Designing a nanobody against an HNH nuclease domain-containing protein from Gammaproteobacteria bacterium

Target sequence: MMTPRQQRLHAMTQQTHDSNCWIWQGQVSNSGYGRVMETQPDRSTKMVSAQTASYHAFVGAVPDGHLVRQRCGQRLCINPDHLELLAV

Starting nanobody, numbered sequentially along the chain as the target is: EVQLVESGGGLVQAGGSLRLSCAASGRSISDFTMGWFRQAPGKERTFVARILAIVPLTYYADSVKGRFTISRDNAKNTVYLQMNSLKPEDTAIYYCAAIERGSPSSIPDYWGQGTQVTVSS

Modelled complex:
């Protein structure tokens, strides 16, 4: 059973049958990635990539010095199974 | 390489239940989206169910929603398909399948040999 945040993120996508991607339907950055506001622990809000929000909601914290990247190559995909951490 | 072996098929009366198992070896099923497909006589192999690798989100063909349940047990390296309220139309060879996590295609990378399910009226 999904949390309300997980439900909201999933509902903002259109799922593809061919690739199992969750294609983000919300705001898109100039570089072609999804964007969404995320509430931080101190109650502030921060604009983050949609894939980062998805990773955080479904998988766990994103460690300092890491980014979230799509393994599938689809910039708008936020399916947690298609996400990986990349050390930077 | 991962090898997939299905079991649990058989003959069952309509309205009955069966539980299929898919034992994996060679690699952990935690690296895959796991799925079940079926092939009725004279027809193409069709999607039945799948379960994601990282989170236990599941997807079903419309024809089986509410009757079939896919699950996984990573400790046993095994995937299950619980089939309830079986109908003659469910008669098919059932295949376990594995899709590499993050694959750009829904075409499975690995297949089992299949197990026969026959539902009598």
């Amino acid at each position: 059973m999904m949390t309300p945040r997980q439900q909201r993120l999933h509902a903002m996508t259109q799922q593809t049958h061919d690739s199992n991607c969750w294609i983000w339907q919300g705001q898109v950055s100039n570089s072609g990635y999804g964007r969404v506001m995320e509430t931080q622990p101190d109650r502030s809000t921060k604009m983050v990539s949609a894939q980062t929000a998805s990773y955080h909601a479904f998988v766990g914290a994103v460690p300092d010095g890491h980014l979230v990247r799509q393994r599938c190559g689809q910039r708008l995909c936020i399916n947690p199974d298609h996400l990986e951490l990349l050390a930077v | 390489e991962v090898q997939l072996v299905e079991s649990g098929g058989g003959l069952v009366q309509a309205g009955g239940s069966l539980r299929l198992s898919c034992a994996a070896s060679g690699r952990s099923i935690s690296d895959f989206t796991m799925g079940w497909f079926r092939q009725a006589p004279g027809k193409e192999r069709t999607f039945v169910a799948r379960i994601l690798a990282i989170v236990p989100l599941t997807y079903y063909a419309d024809s089986v929603k509410g009757r079939f349940t896919i699950s996984r047990d990573n400790a046993k390296n095994t995937v299950y398909l619980q089939m309830n309220s079986l109908k003659p139309e469910d008669t098919a060879i059932y295949y376990c399948a594995a899709i590499e996590r993050g694959s750009p295609s829904s075409i499975p990378d690995y297949w089992g040999q299949g197990t026969q399910v026959t539902v009598s009226s």

Every structure and binding effect described here is computed, and none comes from a measurement.

Would L52K + P104Y + S106A, written L52->K + P104->Y + S106->A from here on, strengthen the starting nanobody's predicted grip on the target?

Result: No, the predicted grip weakens, and the starting design remains the incumbent, the best design so far. In it, L52 of the CDR2 loop rests against target D81. In CDR3, P104 only grazes target D18, S19 and C72, while S106 hydrogen bonds to the backbone of target H17 and D18. Alanine lacks serine's hydroxyl, but the mutant cannot be placed reliably, and no single change can be blamed.

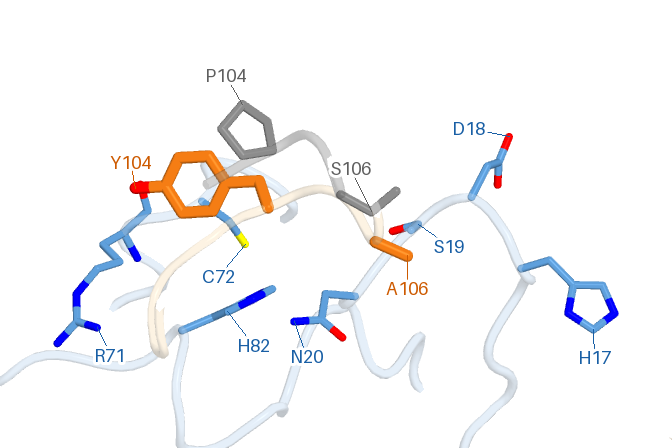
P104->Y and S106->A are shown near target H17, D18, S19 and C72, with old side chains gray, new ones orange and target residues blue. Dashes in these pictures mark polar contacts in a single prediction; the text counts only contacts that most of the models share.

Is the S106->N mutant predicted to bind more tightly or more loosely than the incumbent?

Result: Neither; it is expected to bind about as well, and the incumbent stays. Asparagine keeps the backbone-to-backbone hydrogen bond with target D18 but trades serine's side-chain bonds for one to target N20. The backbone of binder V55 also gains a bond to target D81. These gains and losses may simply cancel.

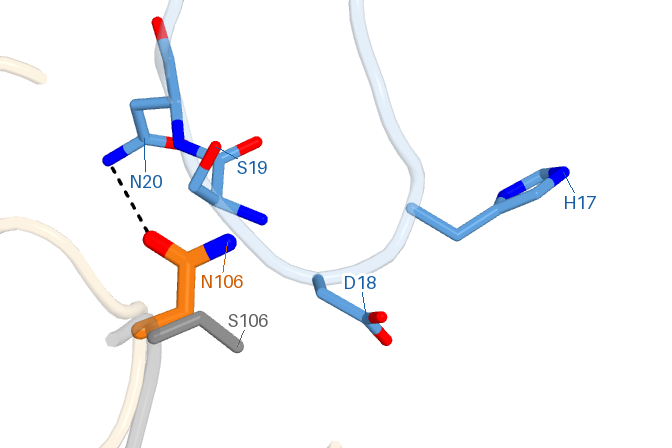
S106->N is shown beside target H17, D18, S19 and N20.

Does I54->V weaken the modelled interaction?

Result: No, the modelled interaction is essentially unaffected, and the change is set aside. Binder I54, in CDR2, lies against target V59 and D81 and bonds to D81 through its backbone. Valine is similarly branched and hydrophobic, just one carbon smaller, so it might serve as well. The mutant's placement is too uncertain to confirm that.

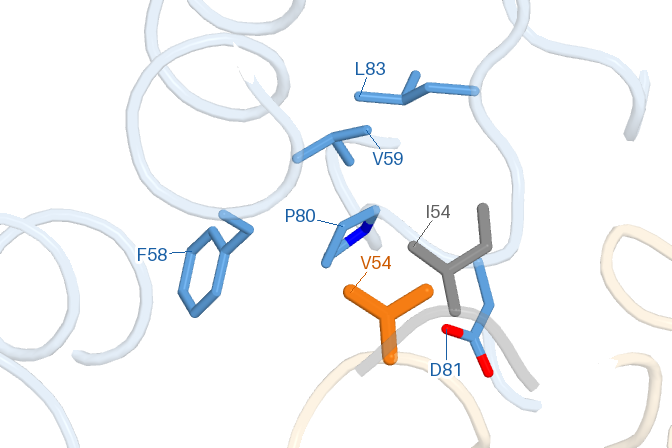
I54->V is shown with target F58, V59, P80 and D81.

Does R101->A cost anything in predicted binding?

Result: Yes, predicted binding is lost, so arginine stays. Binder R101, in CDR3, sits close to the like charge of target R71, which looks unfavorable. Yet it also leans on R71 and D81 and hydrogen bonds to the D81 backbone. The mutant has no dependable model, but those contacts are probably worth more than relief from the repulsion.

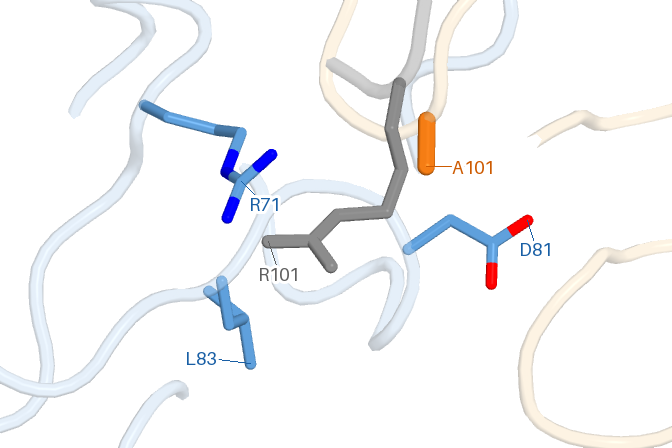
R101->A is shown near target R71, D81 and L83.

What does G102->F do to predicted binding?

Result: It strengthens predicted binding greatly, and this mutant becomes the incumbent. Glycine at this CDR3 position hardly reaches the target, whereas the phenylalanine ring settles against target R71, D81 and H82. The neighboring loop gains too: the backbones of binder R101 and S103 bond to target H82, and that of binder P104 to target S19. Binder R101 also no longer crowds the charge of target R71. A flat ring suits arginine and histidine side chains, and it likely covers unused surface while steadying the loop.

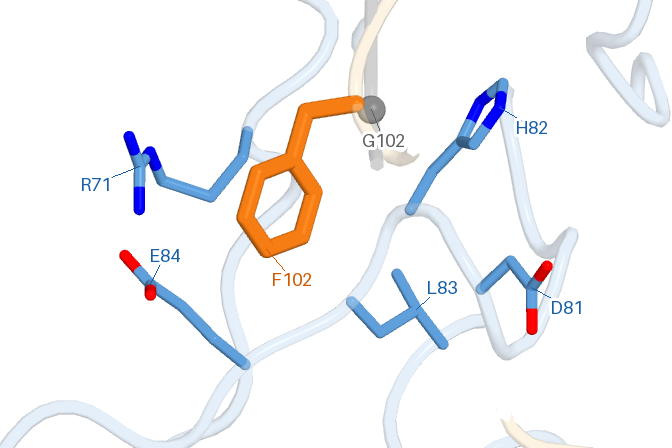
G102->F is shown with target R71, D81 and H82.

Would S103->G strengthen the modelled grip?

Result: No, the modelled grip weakens sharply, and the incumbent stands. Binder S103 bonds to target H82 through its backbone, which glycine could also do, so that contact does not explain the loss. Glycine may make CDR3 too flexible, though the mutant yields no trustworthy structure in which to check.

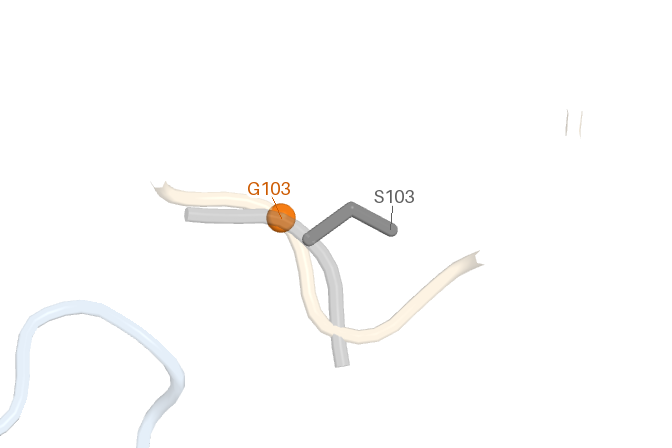
S103->G is shown with no target residue close enough to be drawn.

Is the L57->F mutant expected to hold the target more tightly or more loosely?

Result: Neither; predicted binding is about the same, and leucine is retained. Binder L57, in CDR2, nestles against target M2, W22 and F58. Phenylalanine keeps M2 and W22 but exchanges F58 for H10. Elsewhere, binder T33 gains a hydrogen bond to target N20, and binder Y59 one to target Q15. This largely hydrophobic patch seems to accept either side chain without rewarding the larger.

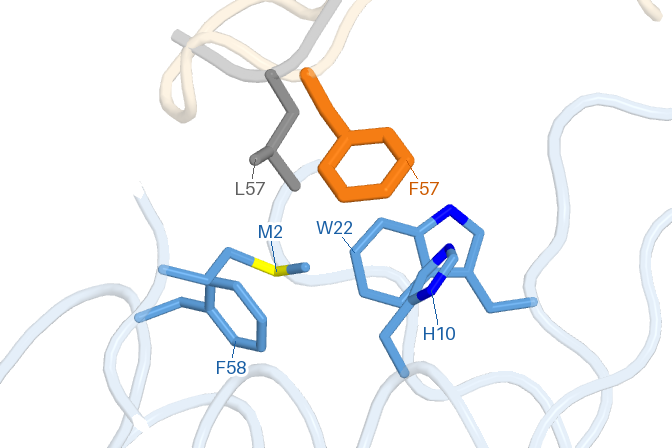
L57->F is shown among target M2, H10, W22 and F58.

Does V55->I + Y59->W + R101->H weaken the predicted interaction?

Result: Yes, the predicted interaction is much weaker, and all three changes are dropped. In the incumbent's CDR2, V55 touches target F58 and P80, and Y59 hydrogen bonds to target W22. Binder R101 reaches the backbone of target D81 and L83. Tryptophan lacks tyrosine's hydroxyl and histidine lacks arginine's reach, so either could matter. With the changes made together and no credible placement, the cause stays open.

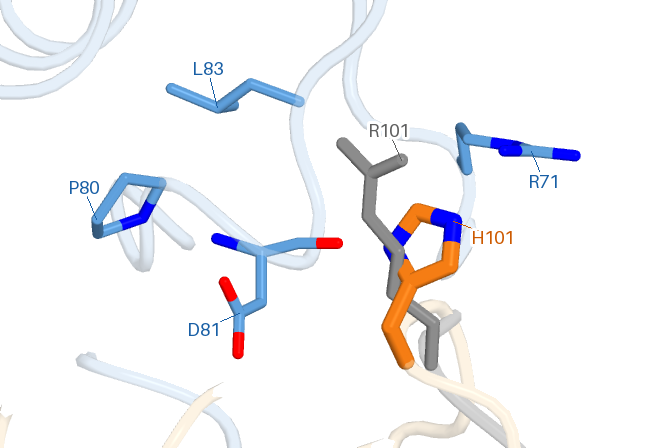
The R101->H change is shown near target R71, P80, D81 and L83.

Does R50->E + A53->L + R101->L cost any modelled binding?

Result: Yes, a great deal of modelled binding is lost, and the incumbent is unchanged. In CDR2, binder R50 hydrogen bonds to target N20, and the backbone of binder A53 to target D81. The mutant reverses a charge at position 50, adds bulk beside that backbone bond, and removes the hydrogen-bonding tip of binder R101. Any of these could hurt, and how the mutant would sit is unresolved.

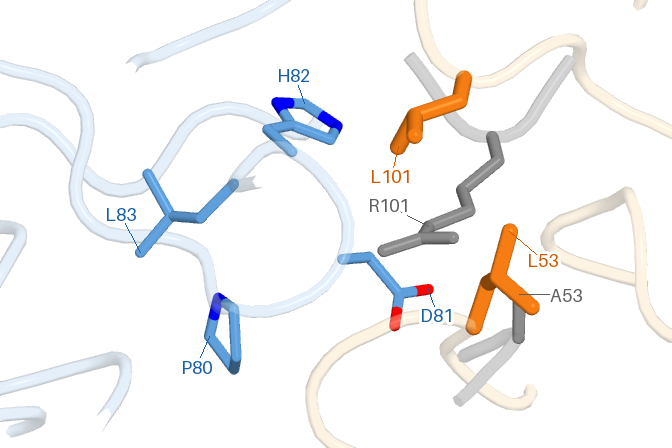
R101->L and A53->L are shown near target P80, D81, H82 and L83, with the mutant laid onto the earlier design's pose.

What does S106->G do to computed binding?

Result: It strengthens computed binding, and the new incumbent carries both G102->F and S106->G. Glycine gives up serine's side-chain contacts with target H17, D18 and S19, keeping only the backbone pairing with D18. The backbones of binder R101 and S103 now bond to target N20. In exchange, binder R50 loses its bond to N20, binder S103 its bond to target H82, and binder P104 its contact with target C72. Removing the side chain plausibly lets CDR3 lie more comfortably around N20.

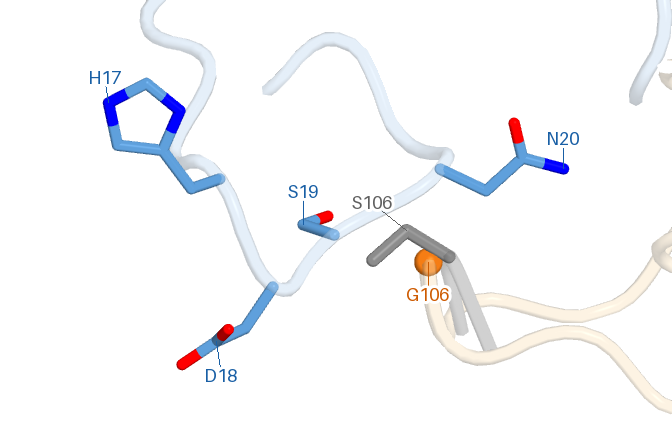
S106->G is shown beside target H17, D18, S19 and N20.

Would G106->H strengthen the predicted grip?

Result: No, the predicted grip is far weaker, so glycine stays. Histidine looks well connected, touching the target from H17 through N20 and hydrogen bonding along that stretch. Binder R50, R101 and S103 even regain earlier bonds. However, the backbone pairing with target D18 disappears, as do the backbone bonds from binder R101 and S103 to target N20. Serine, asparagine and glycine all keep the D18 pairing, which suggests that it matters more than extra side-chain contact.

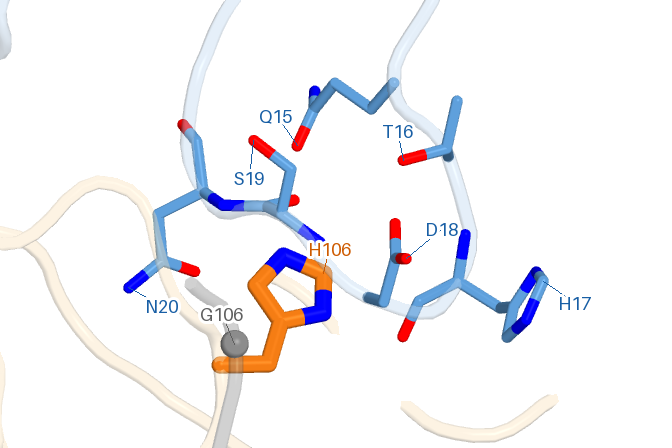
G106->H is shown with the target stretch from Q15 to N20.

Is the R101->K mutant predicted to bind more tightly or more loosely than the incumbent?

Result: Much more loosely in the model, and arginine is kept. Lysine preserves the positive charge and the backbone bond to target H82, but loses the contacts with target D81 and N20. The backbone bonds from binder V55 to D81 and from binder S103 to N20 go too, although binder F102 now touches D81. Charge alone is apparently not enough. Together with the alanine mutant, this points to a need for arginine's long reach and broad hydrogen-bonding tip.

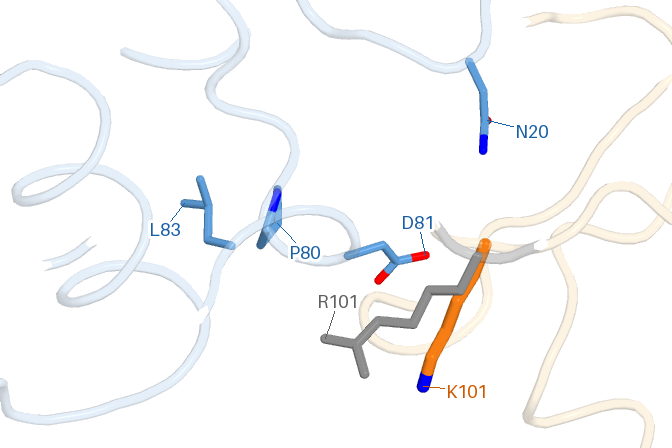
R101->K is shown near target N20, P80, D81 and L83.

Does L52->K, on its own, weaken the computed interaction?

Result: No, the computed interaction hardly changes, and the incumbent stays. Leucine merely rests on target D81. Lysine forms a salt bridge with it, hydrogen bonds to target N79 and lies against target W22. The cost of stripping water from charged groups may offset these gains. The result also hints that lysine was not the problem in the first mutant, though the surrounding design has since changed.

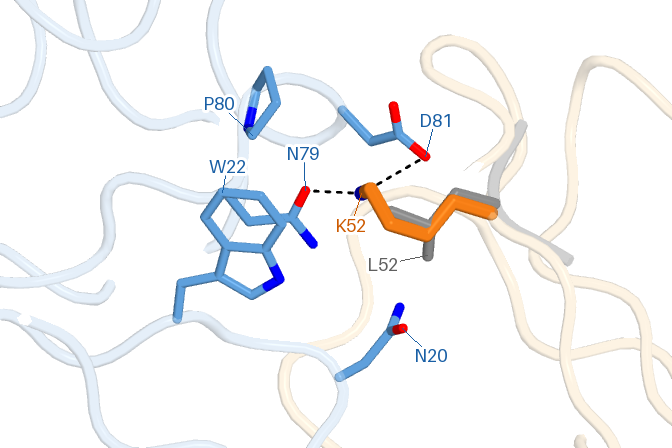
L52->K is shown with target W22, N79 and D81.

Does L57->N + Y59->F + F102->L cost anything in expected binding?

Result: Yes, expected binding falls steeply, and none of the changes is kept. Asparagine puts a polar group where binder L57 meets target M2 and W22. Binder Y59, which only brushes the target in this incumbent, loses its hydroxyl. Leucine replaces the binder F102 ring that lies on target R71 and H82. Losing that ring is a natural suspect, but the mutant has no reliable structure and the changes are not separated.

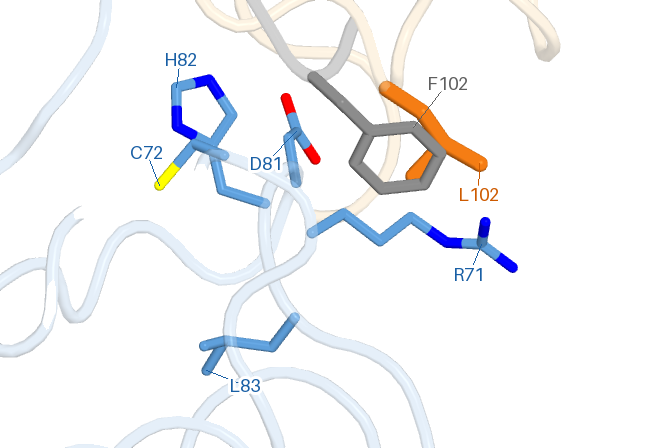
The F102->L change is shown near target R71, D81 and H82.

What does I99->T do to predicted binding?

Result: It weakens predicted binding severely, and isoleucine stays. Binder I99, in CDR3, presses against target N20, which the smaller, more polar threonine scarcely reaches. The backbone bonds from binder R101 and S103 to N20 vanish as well. New contacts from binder F102 to target D81 and from binder S103 to target H82 do not compensate. Isoleucine probably helps hold N20 where the loop can bond to it.

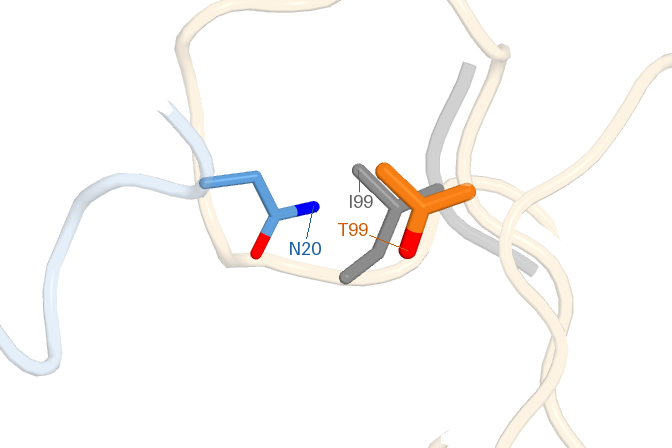
I99->T is shown beside target N20.

Would L52->Q + V55->Q + S105->I strengthen the modelled grip?

Result: Yes, the modelled grip strengthens, and all three changes enter the incumbent. Where leucine only touched target D81, binder Q52 hydrogen bonds to target W22, N79 and D81. Binder Q55 retains valine's contacts with target F58, P80 and D81 and adds a bond to the F58 backbone. Position 105 in CDR3 only skims target D18 to N20, before and after. Elsewhere, binder framework residue F47 meets target H17, and binder R50 bonds to the backbone of target T16 and S19. Glutamine's neutral amide can both donate and accept hydrogen bonds, which may suit these partly polar sites, but no single change can be credited.

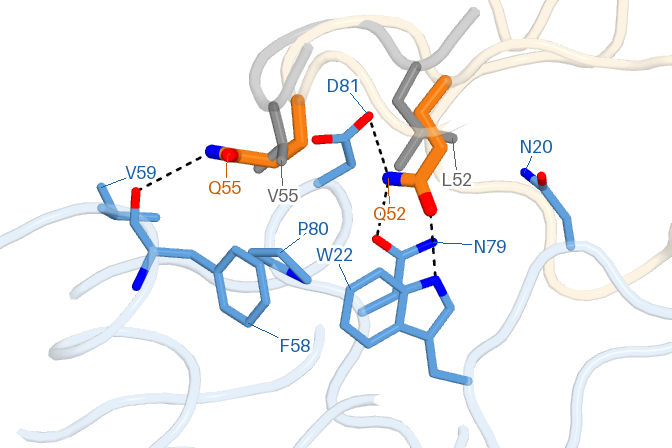
V55->Q and L52->Q are shown with target W22, F58, N79, P80 and D81.

This incumbent is the best design overall, combining L52->Q + V55->Q + G102->F + S105->I + S106->G. It is predicted to bind far better than the starting nanobody, and its interface is modelled with confidence.

Final sequence: EVQLVESGGGLVQAGGSLRLSCAASGRSISDFTMGWFRQAPGKERTFVARIQAIQPLTYYADSVKGRFTISRDNAKNTVYLQMNSLKPEDTAIYYCAAIERFSPIGIPDYWGQGTQVTVSS

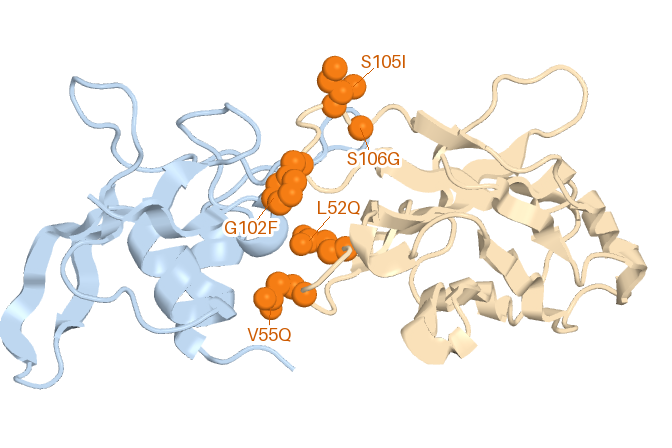
The final complex is shown with the target pale blue, the binder pale orange, and side chains that differ from the start as orange spheres.

The predictions favor a binder that holds two parts of this target: the loop from H17 to W22, and the surface around D81 and H82. At the loop, they favor backbone hydrogen bonds from CDR3 to target D18, S19 and N20, with isoleucine at binder position 99 against N20 and glycine at 106 beside D18. Around D81 and H82, they favor arginine at binder position 101, an aromatic ring at 102 against target R71 and H82, and backbone bonds from binder positions 53 to 55 to target D81. Glutamines at binder positions 52 and 55 fit well, though they are tested only as part of a group. Either leucine or phenylalanine at binder position 57 can cover target M2 and W22.

The predictions argue against replacing binder R101, even with lysine, and against threonine at 99, glycine at 103 or histidine at 106. Above all, they disfavor changes that cost CDR3 its backbone bonds to target D18 and N20, however attractive the new side-chain contacts look.